# Substitutions in a minibinder against a staphylococcal JAB domain-containing protein

The target was a JAB domain-containing protein from Staphylococcus.

Target sequence: MKEINIVSLQMIKTDTLSYLKNRISNPEDAAEIMRSFIGNSDREHLILICMNSKNEPTHIQTLSIGSINQTVIHPREIFKTAILSNANSIMLGHNHPSGHHTFSRRYQNNSENKRD

Starting binder: MKIRHFDLDGRLEVYVEIDEERGEVIVVFESEDGSERIEVIFPAEMVESAEYWYDPDLGLWFADVEFYQ

This is the structural model for those sequences.
């Protein structure tokens, strides 16, 4: 005899984040929310914010914490949250706790083409 | 749906690669020396458009990927 599981899906709210603005109109708005979410953590985070059609943030989660120096993120990890939250768009942000940064420009058209 | 990718601190360059052999669109977050690399990988057939740019006012790289409905 074979069995088929009967299941339901549920997104569990674990906490609430207070935010003064009701819309994300620029990347700095998203960064403020993400920094508030991360708080005093001294680890690297990859943060996902789901937004509705009015560009209002509705859900936030961490996709990865800790050393992420060689990490591959598969889209199913993003779309699970996006689908369950009925997201219209997503902000995916990464942070580096040190705050130190160096501007660098790398342009590589060759990696995308068949010029070989 | 559209996903905008960026690095909050401006430490990582964010850009898009196309892997024609695998049929993939890849958003790459990468440090200057290559010691940090994060790849977000999408099947190319689901991607309607992709672009990346540097915003000098914010000091950040952005990558947008838009998907067929």
């Amino acid at each position: 005899m074979k069995e088929i599981n009967i299941v339901s899906l549920q997104m569990i709210k674990t906490d609430t984040l207070s935010y003064l603005k009701n819309r994300i109109s620029n990347p700095e708005d998203a960064a403020e929310i993400m920094r508030s979410f991360i708080g005093n953590s001294d680890r690297e985070h990859l943060i996902l914010i789901c937004m509705n059609s009015k560009n209002e943030p509705t859900h936030i989660q961490t996709l990865s914490i800790g050393s992420i120096n060689q990490t591959v993120i598969h889209p199913r990890e993003i779309f699970k949250t996006a689908i369950l939250s009925n997201a219209n768009s997503i902000m995916l942000g990464h942070n580096h706790p040190s705050g130190h940064h160096t501007f660098s420009r790398r342009y590589q058209n060759n990696s995308e083409n068949k010029r070989d | 749906m559209k996903i905008r990718h960026f690095d909050l601190d401006g430490r990582l360059e964010v850009y898009v690669e196309i892997d024609e052999e695998r049929g993939e669109v890849i958003v790459v977050f990468e440090s200057e020396d290559g010691s940090e690399r994060i790849e977000v990988i999408f099947p190319a057939e689901m991607v309607e458009s992709a672009e990346y740019w540097y915003d000098p006012d914010l000091g950040l790289w952005f990558a947008d990927v838009e998907f067929y409905q």

Every structure and effect described here was computationally predicted rather than measured.

## L8I, R11E and I18V

Together, L8I, R11E and I18V left predicted affinity essentially unchanged. Isoleucine at loop position 8 kept most of leucine's contacts, trading target A31 for R35. E11 still touched target H96 but lost arginine's hydrogen bond to it, and position 18 lay outside the interface. The starting sequence remained the working design.

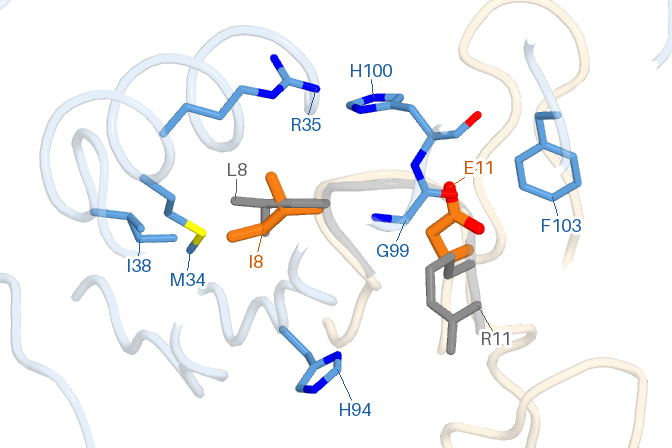
L8I and R11E near target M34, R35 and H94, with old side chains gray, new ones orange and target residues blue. Only one of the repeated predictions is pictured each time, with dashes for its possible hydrogen bonds; the discussion ignores those that don't recur across predictions.

## H5F

H5F was predicted to strengthen binding and entered the working design. Both rings at this position in the binder's first strand lay against target L92. Phenylalanine probably suited that aliphatic neighbor better, being larger and having no polar nitrogens to strip of water.

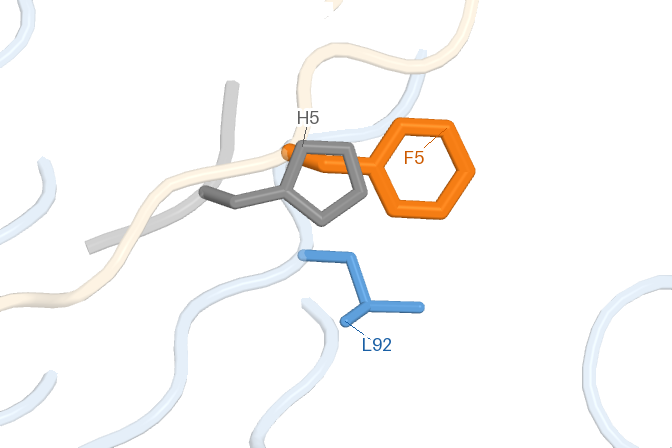
H5F beside target L92.

## F6A and R11L

With F6A and R11L, predicted affinity fell sharply, and the mutant was discarded. F6 had reached from the first strand to target A31, M34, M91, L92 and G93; alanine kept only the backbone hydrogen bonds. L11 touched target H96 without hydrogen bonding. Losing the ring was the likelier cause, since an earlier mutant had tolerated replacement of R11.

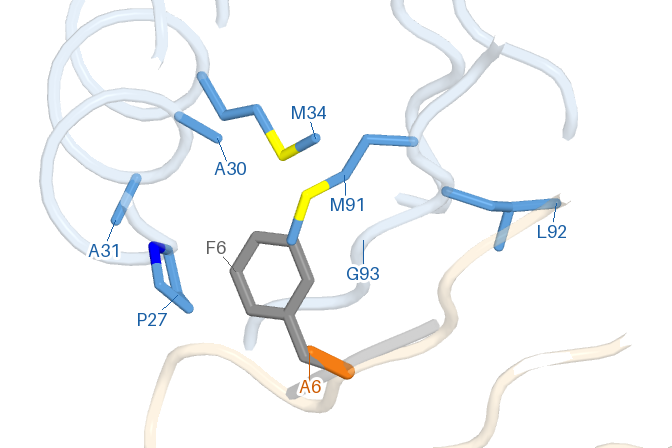
F6A among target A31, M34, M91, L92 and G93.

## F5Y, R11M and M46Q

Combining F5Y, R11M and M46Q was predicted to weaken binding greatly, so none was kept. Beforehand, F5 had contacted target L92, while loop residues R11 and M46 had met target H96 and F79, respectively. The mutant could not be placed reliably on the target, leaving no new contacts to explain the result.

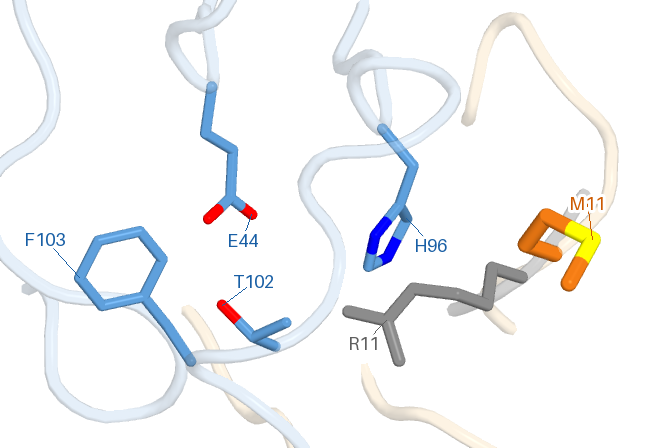
R11M near target E44, H96, T102 and F103.

## R4H, L8K and E36K

R4H, L8K and E36K made little difference to predicted affinity and were not adopted. H4 preserved the first strand's backbone pairing and its contact with target M91. In the loops, K36 replaced a like-charge pairing with target E44 by a salt bridge, whereas K8 hydrogen bonded to target N95 but brought positive charge near R35. Gains and costs may have cancelled.

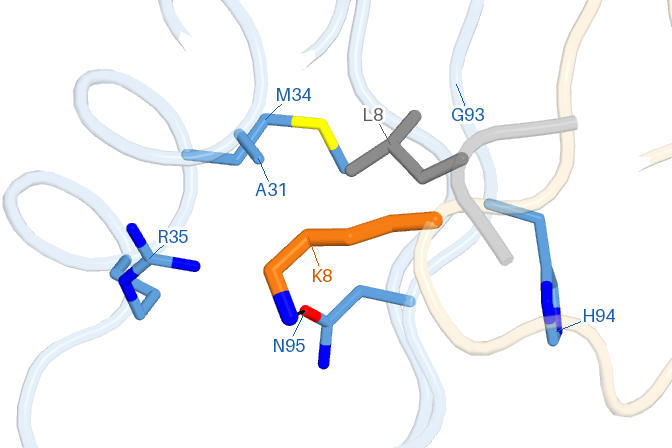
L8K near target A31, M34, R35 and N95.

## L12W and V40I

Predicted affinity rose with L12W and V40I, and both joined the working design. At loop position 12, leucine had touched target H94, and tryptophan spanned H94 and H96. In the fourth strand, I40 kept valine's contact with target I73 and also reached L92. The broader packing apparently outweighed a lost backbone hydrogen bond between binder I41 and target I73, though neither substitution was tested alone.

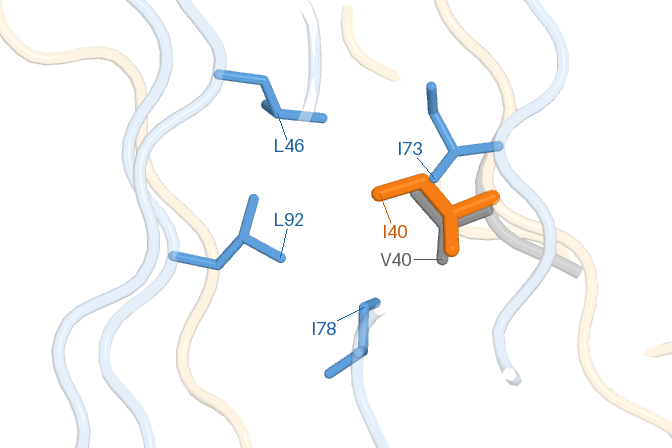
V40I among target L46, I73, I78 and L92.

## M1I and F5Y

The pair M1I and F5Y lowered predicted affinity steeply and was dropped. At the start of the first strand, methionine had contacted target F79, A82 and I90; isoleucine reached only F79. Y5 stayed against target L92, but binder F29 and I40 lost touch with it. Both mutants containing F5Y fared badly, suggesting that a hydroxyl was unwelcome on this nonpolar surface, although each carried other changes.

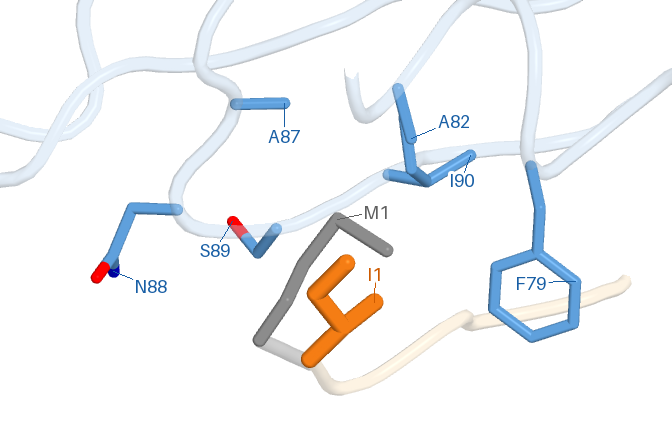
M1I near target F79, A82 and I90.

## K2R, F5L and F29R

A large fall in predicted affinity followed K2R, F5L and F29R, and the working design stood. R2 retained the backbone bond to target I90, and L5 still met target L92. In the third strand, F29 had covered target L46, L92 and H94, but arginine touched only H94, and the binder shifted. Putting a charge into a largely hydrophobic cluster plausibly contributed, as might shrinking position 5.

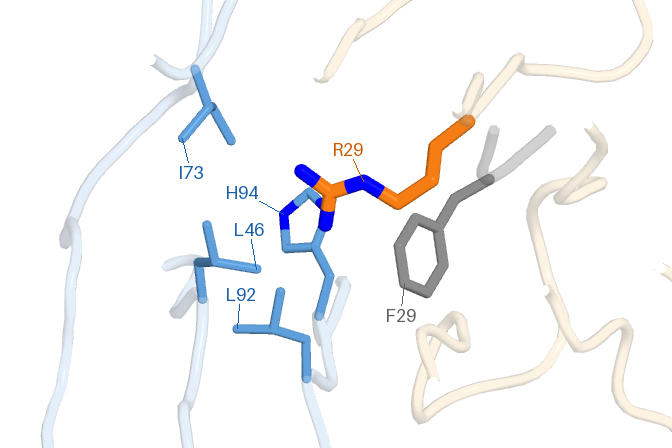
F29R among target L46, I73, L92 and H94.

## L8M, F29L and E39N

The mutant carrying L8M, F29L and E39N was predicted to bind more weakly and was set aside. M8 reached target I38 but lost a backbone hydrogen bond to R35, while N39 preserved the fourth strand's pairing with target T71 and I73. L29 fell short of target L46 and L92, hinting that this position needed size as well as hydrophobicity.

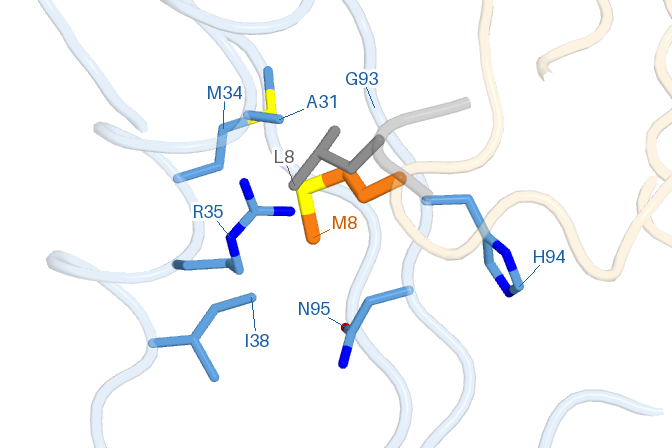
L8M near target M34, R35, I38 and H94.

## L8E

On its own, L8E reduced predicted affinity, so leucine stayed. Glutamate formed a salt bridge with target R35 but gave up the backbone hydrogen bond to it and the contact with G93. The ion pair may not have repaid the cost of desolvating a carboxylate beside the target's nonpolar A31 and M34.

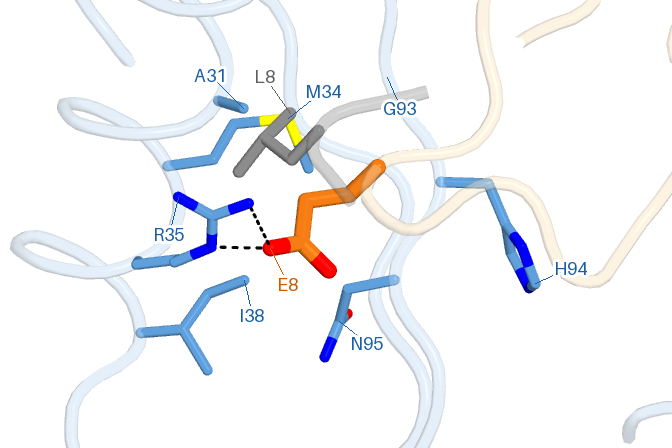
L8E near target A31, M34, R35 and G93.

## L8V and E36D

L8V with E36D was predicted to weaken binding, and neither was carried forward. Valine retained leucine's partners, but the shorter D36 no longer touched target N69, and binder M1 slipped off target I90. Looser packing at either shortened side chain could have been responsible.

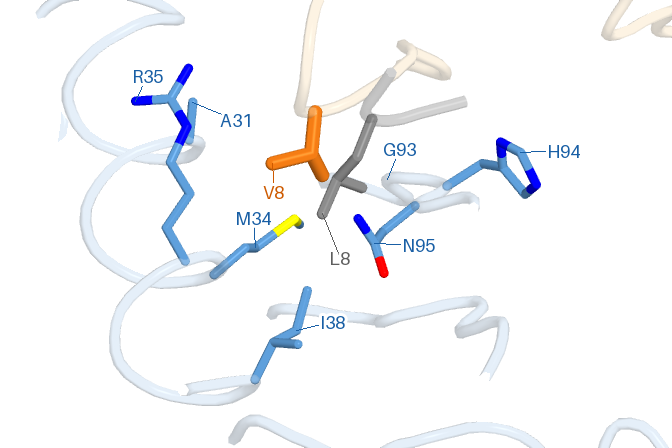
L8V near target M34, R35, H94 and N95.

## L8K and I40V

Predicted affinity dropped markedly when L8K accompanied the reversion I40V, and the mutant was rejected. K8 again sat near the like-charged target R35 and lost contact with G93, while V40 no longer reached target L92. The earlier tolerance of L8K pointed toward the loss of isoleucine, but E36K or R4H could have masked a lysine penalty in that mutant.

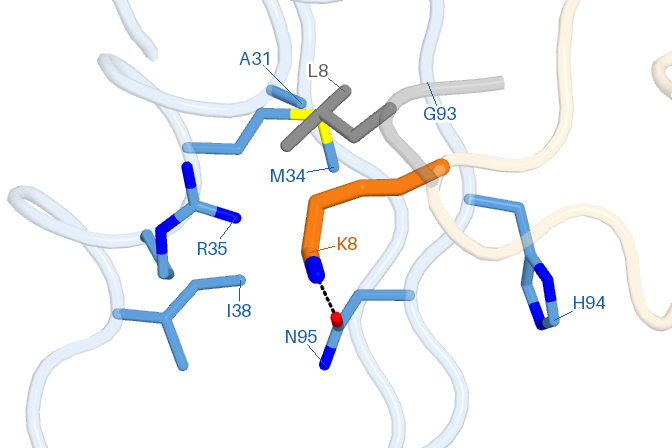
L8K beside target M34, R35, G93 and N95.

## E13R, L58D and L60R

E13R, L58D and L60R raised predicted affinity, and all three passed into the working design. In the sixth strand, L60 had made no lasting contact, whereas arginine formed a salt bridge with target E28, despite lying near target R35. Loop residue 58 largely withdrew from target P27, position 13 stayed off the interface, and the binder shifted. The new ion pair was a plausible source of the gain, though it was not isolated.

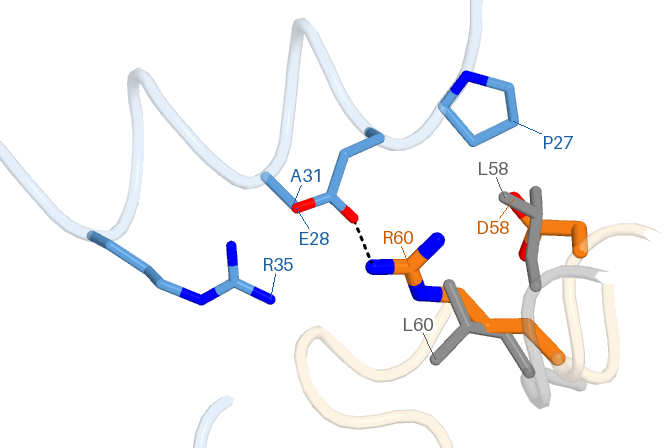
L60R and L58D near target P27, E28, A31 and R35.

## F29A

The single substitution F29A was predicted to weaken binding severely, and phenylalanine was retained. Alanine lost the ring's contacts with target L46, L92 and H94. Binder I3 and F5 picked up contacts with those residues, evidently without making up the loss. This isolated the importance of F29, whose ring probably filled the space between them.

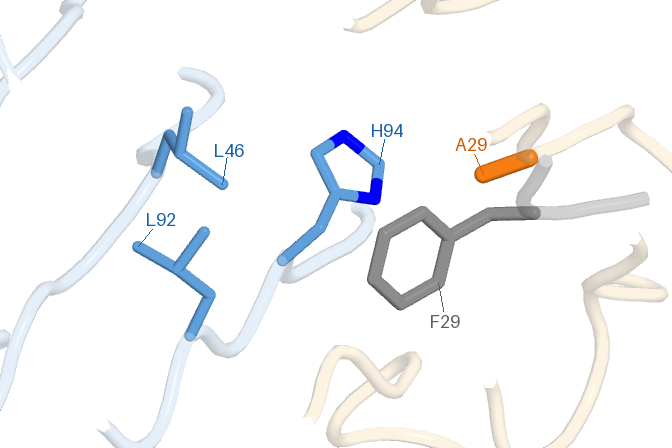
F29A facing target L46, L92 and H94.

## R4I

Predicted affinity held roughly steady with R4I, which was not adopted. Like arginine and histidine before it, isoleucine touched target M91 and made backbone hydrogen bonds with I90 and L92. The position seemed to contribute chiefly through its main chain.

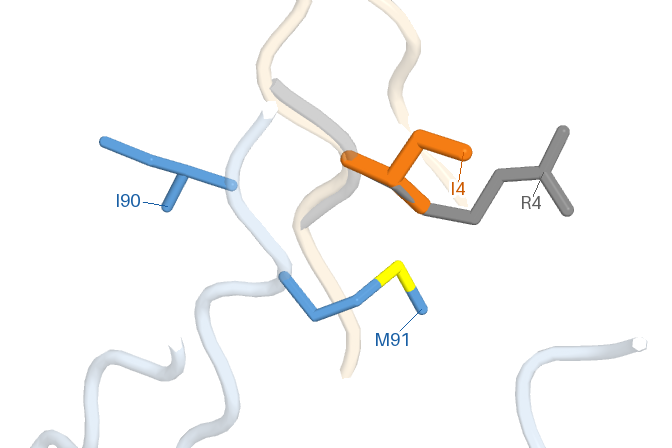
R4I beside target I90 and M91, with the old binder laid onto the new pose.

## F29N and D33Q

F29N and D33Q brought a steep decline in predicted affinity, leaving the working design unchanged. N29 hydrogen bonded to target H96 but abandoned the packing against L46, L92 and H94, and the binder moved. Loop position 33 had no stable target contact in either form, so the missing ring was the probable cause, consistent with F29A.

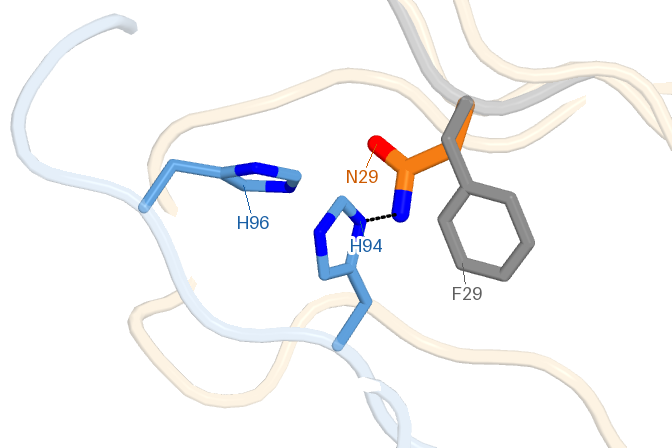
F29N near target H94 and H96, with the old binder laid onto the new pose.

## The final design

The best design carried H5F, L12W, E13R, V40I, L58D and L60R. Its interface was modelled with confidence, and its predicted affinity was far above that of the starting binder.

Final binder: MKIRFFDLDGRWRVYVEIDEERGEVIVVFESEDGSERIEIIFPAEMVESAEYWYDPDDGRWFADVEFYQ

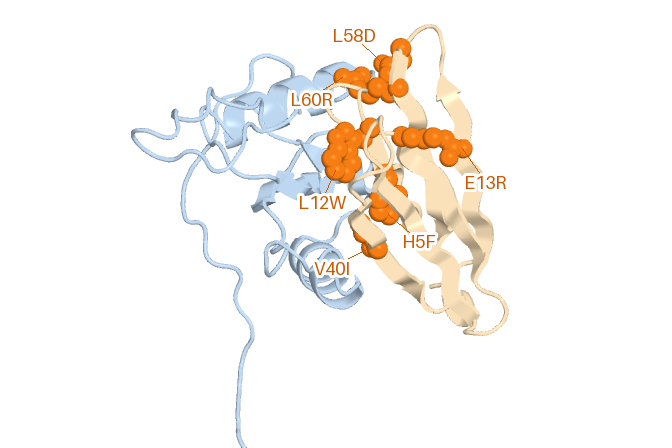
The whole final complex, with the target pale blue, the binder pale orange and side chains that differ from the start as orange spheres.

## What the target wanted from a binder

The predictions favored a binder that paired its first strand with the backbone of target I90, L92 and H94, and its fourth with T71 and I73, then surrounded those bonds with large hydrophobic side chains. The clearest evidence was for phenylalanine at binder positions 5 and 29, both against target L92. Combined substitutions also supported F6 against target M34 and M91, I40 between target I73 and L92, and W12 across target H94 and H96. Binder M1, F42, M46 and F67 gathered around target F79, although their individual contributions were not established.

At the margins, nothing tried at binder position 8 improved on leucine, and arginine at 60, opposite target E28, belonged to a favorable combination. Binder position 4 accepted varied side chains. The predictions argued against shrinking the binder's rings at 6 and 29, placing polar groups at 5 or 29, and giving up nonpolar packing for a lone salt bridge or hydrogen bond.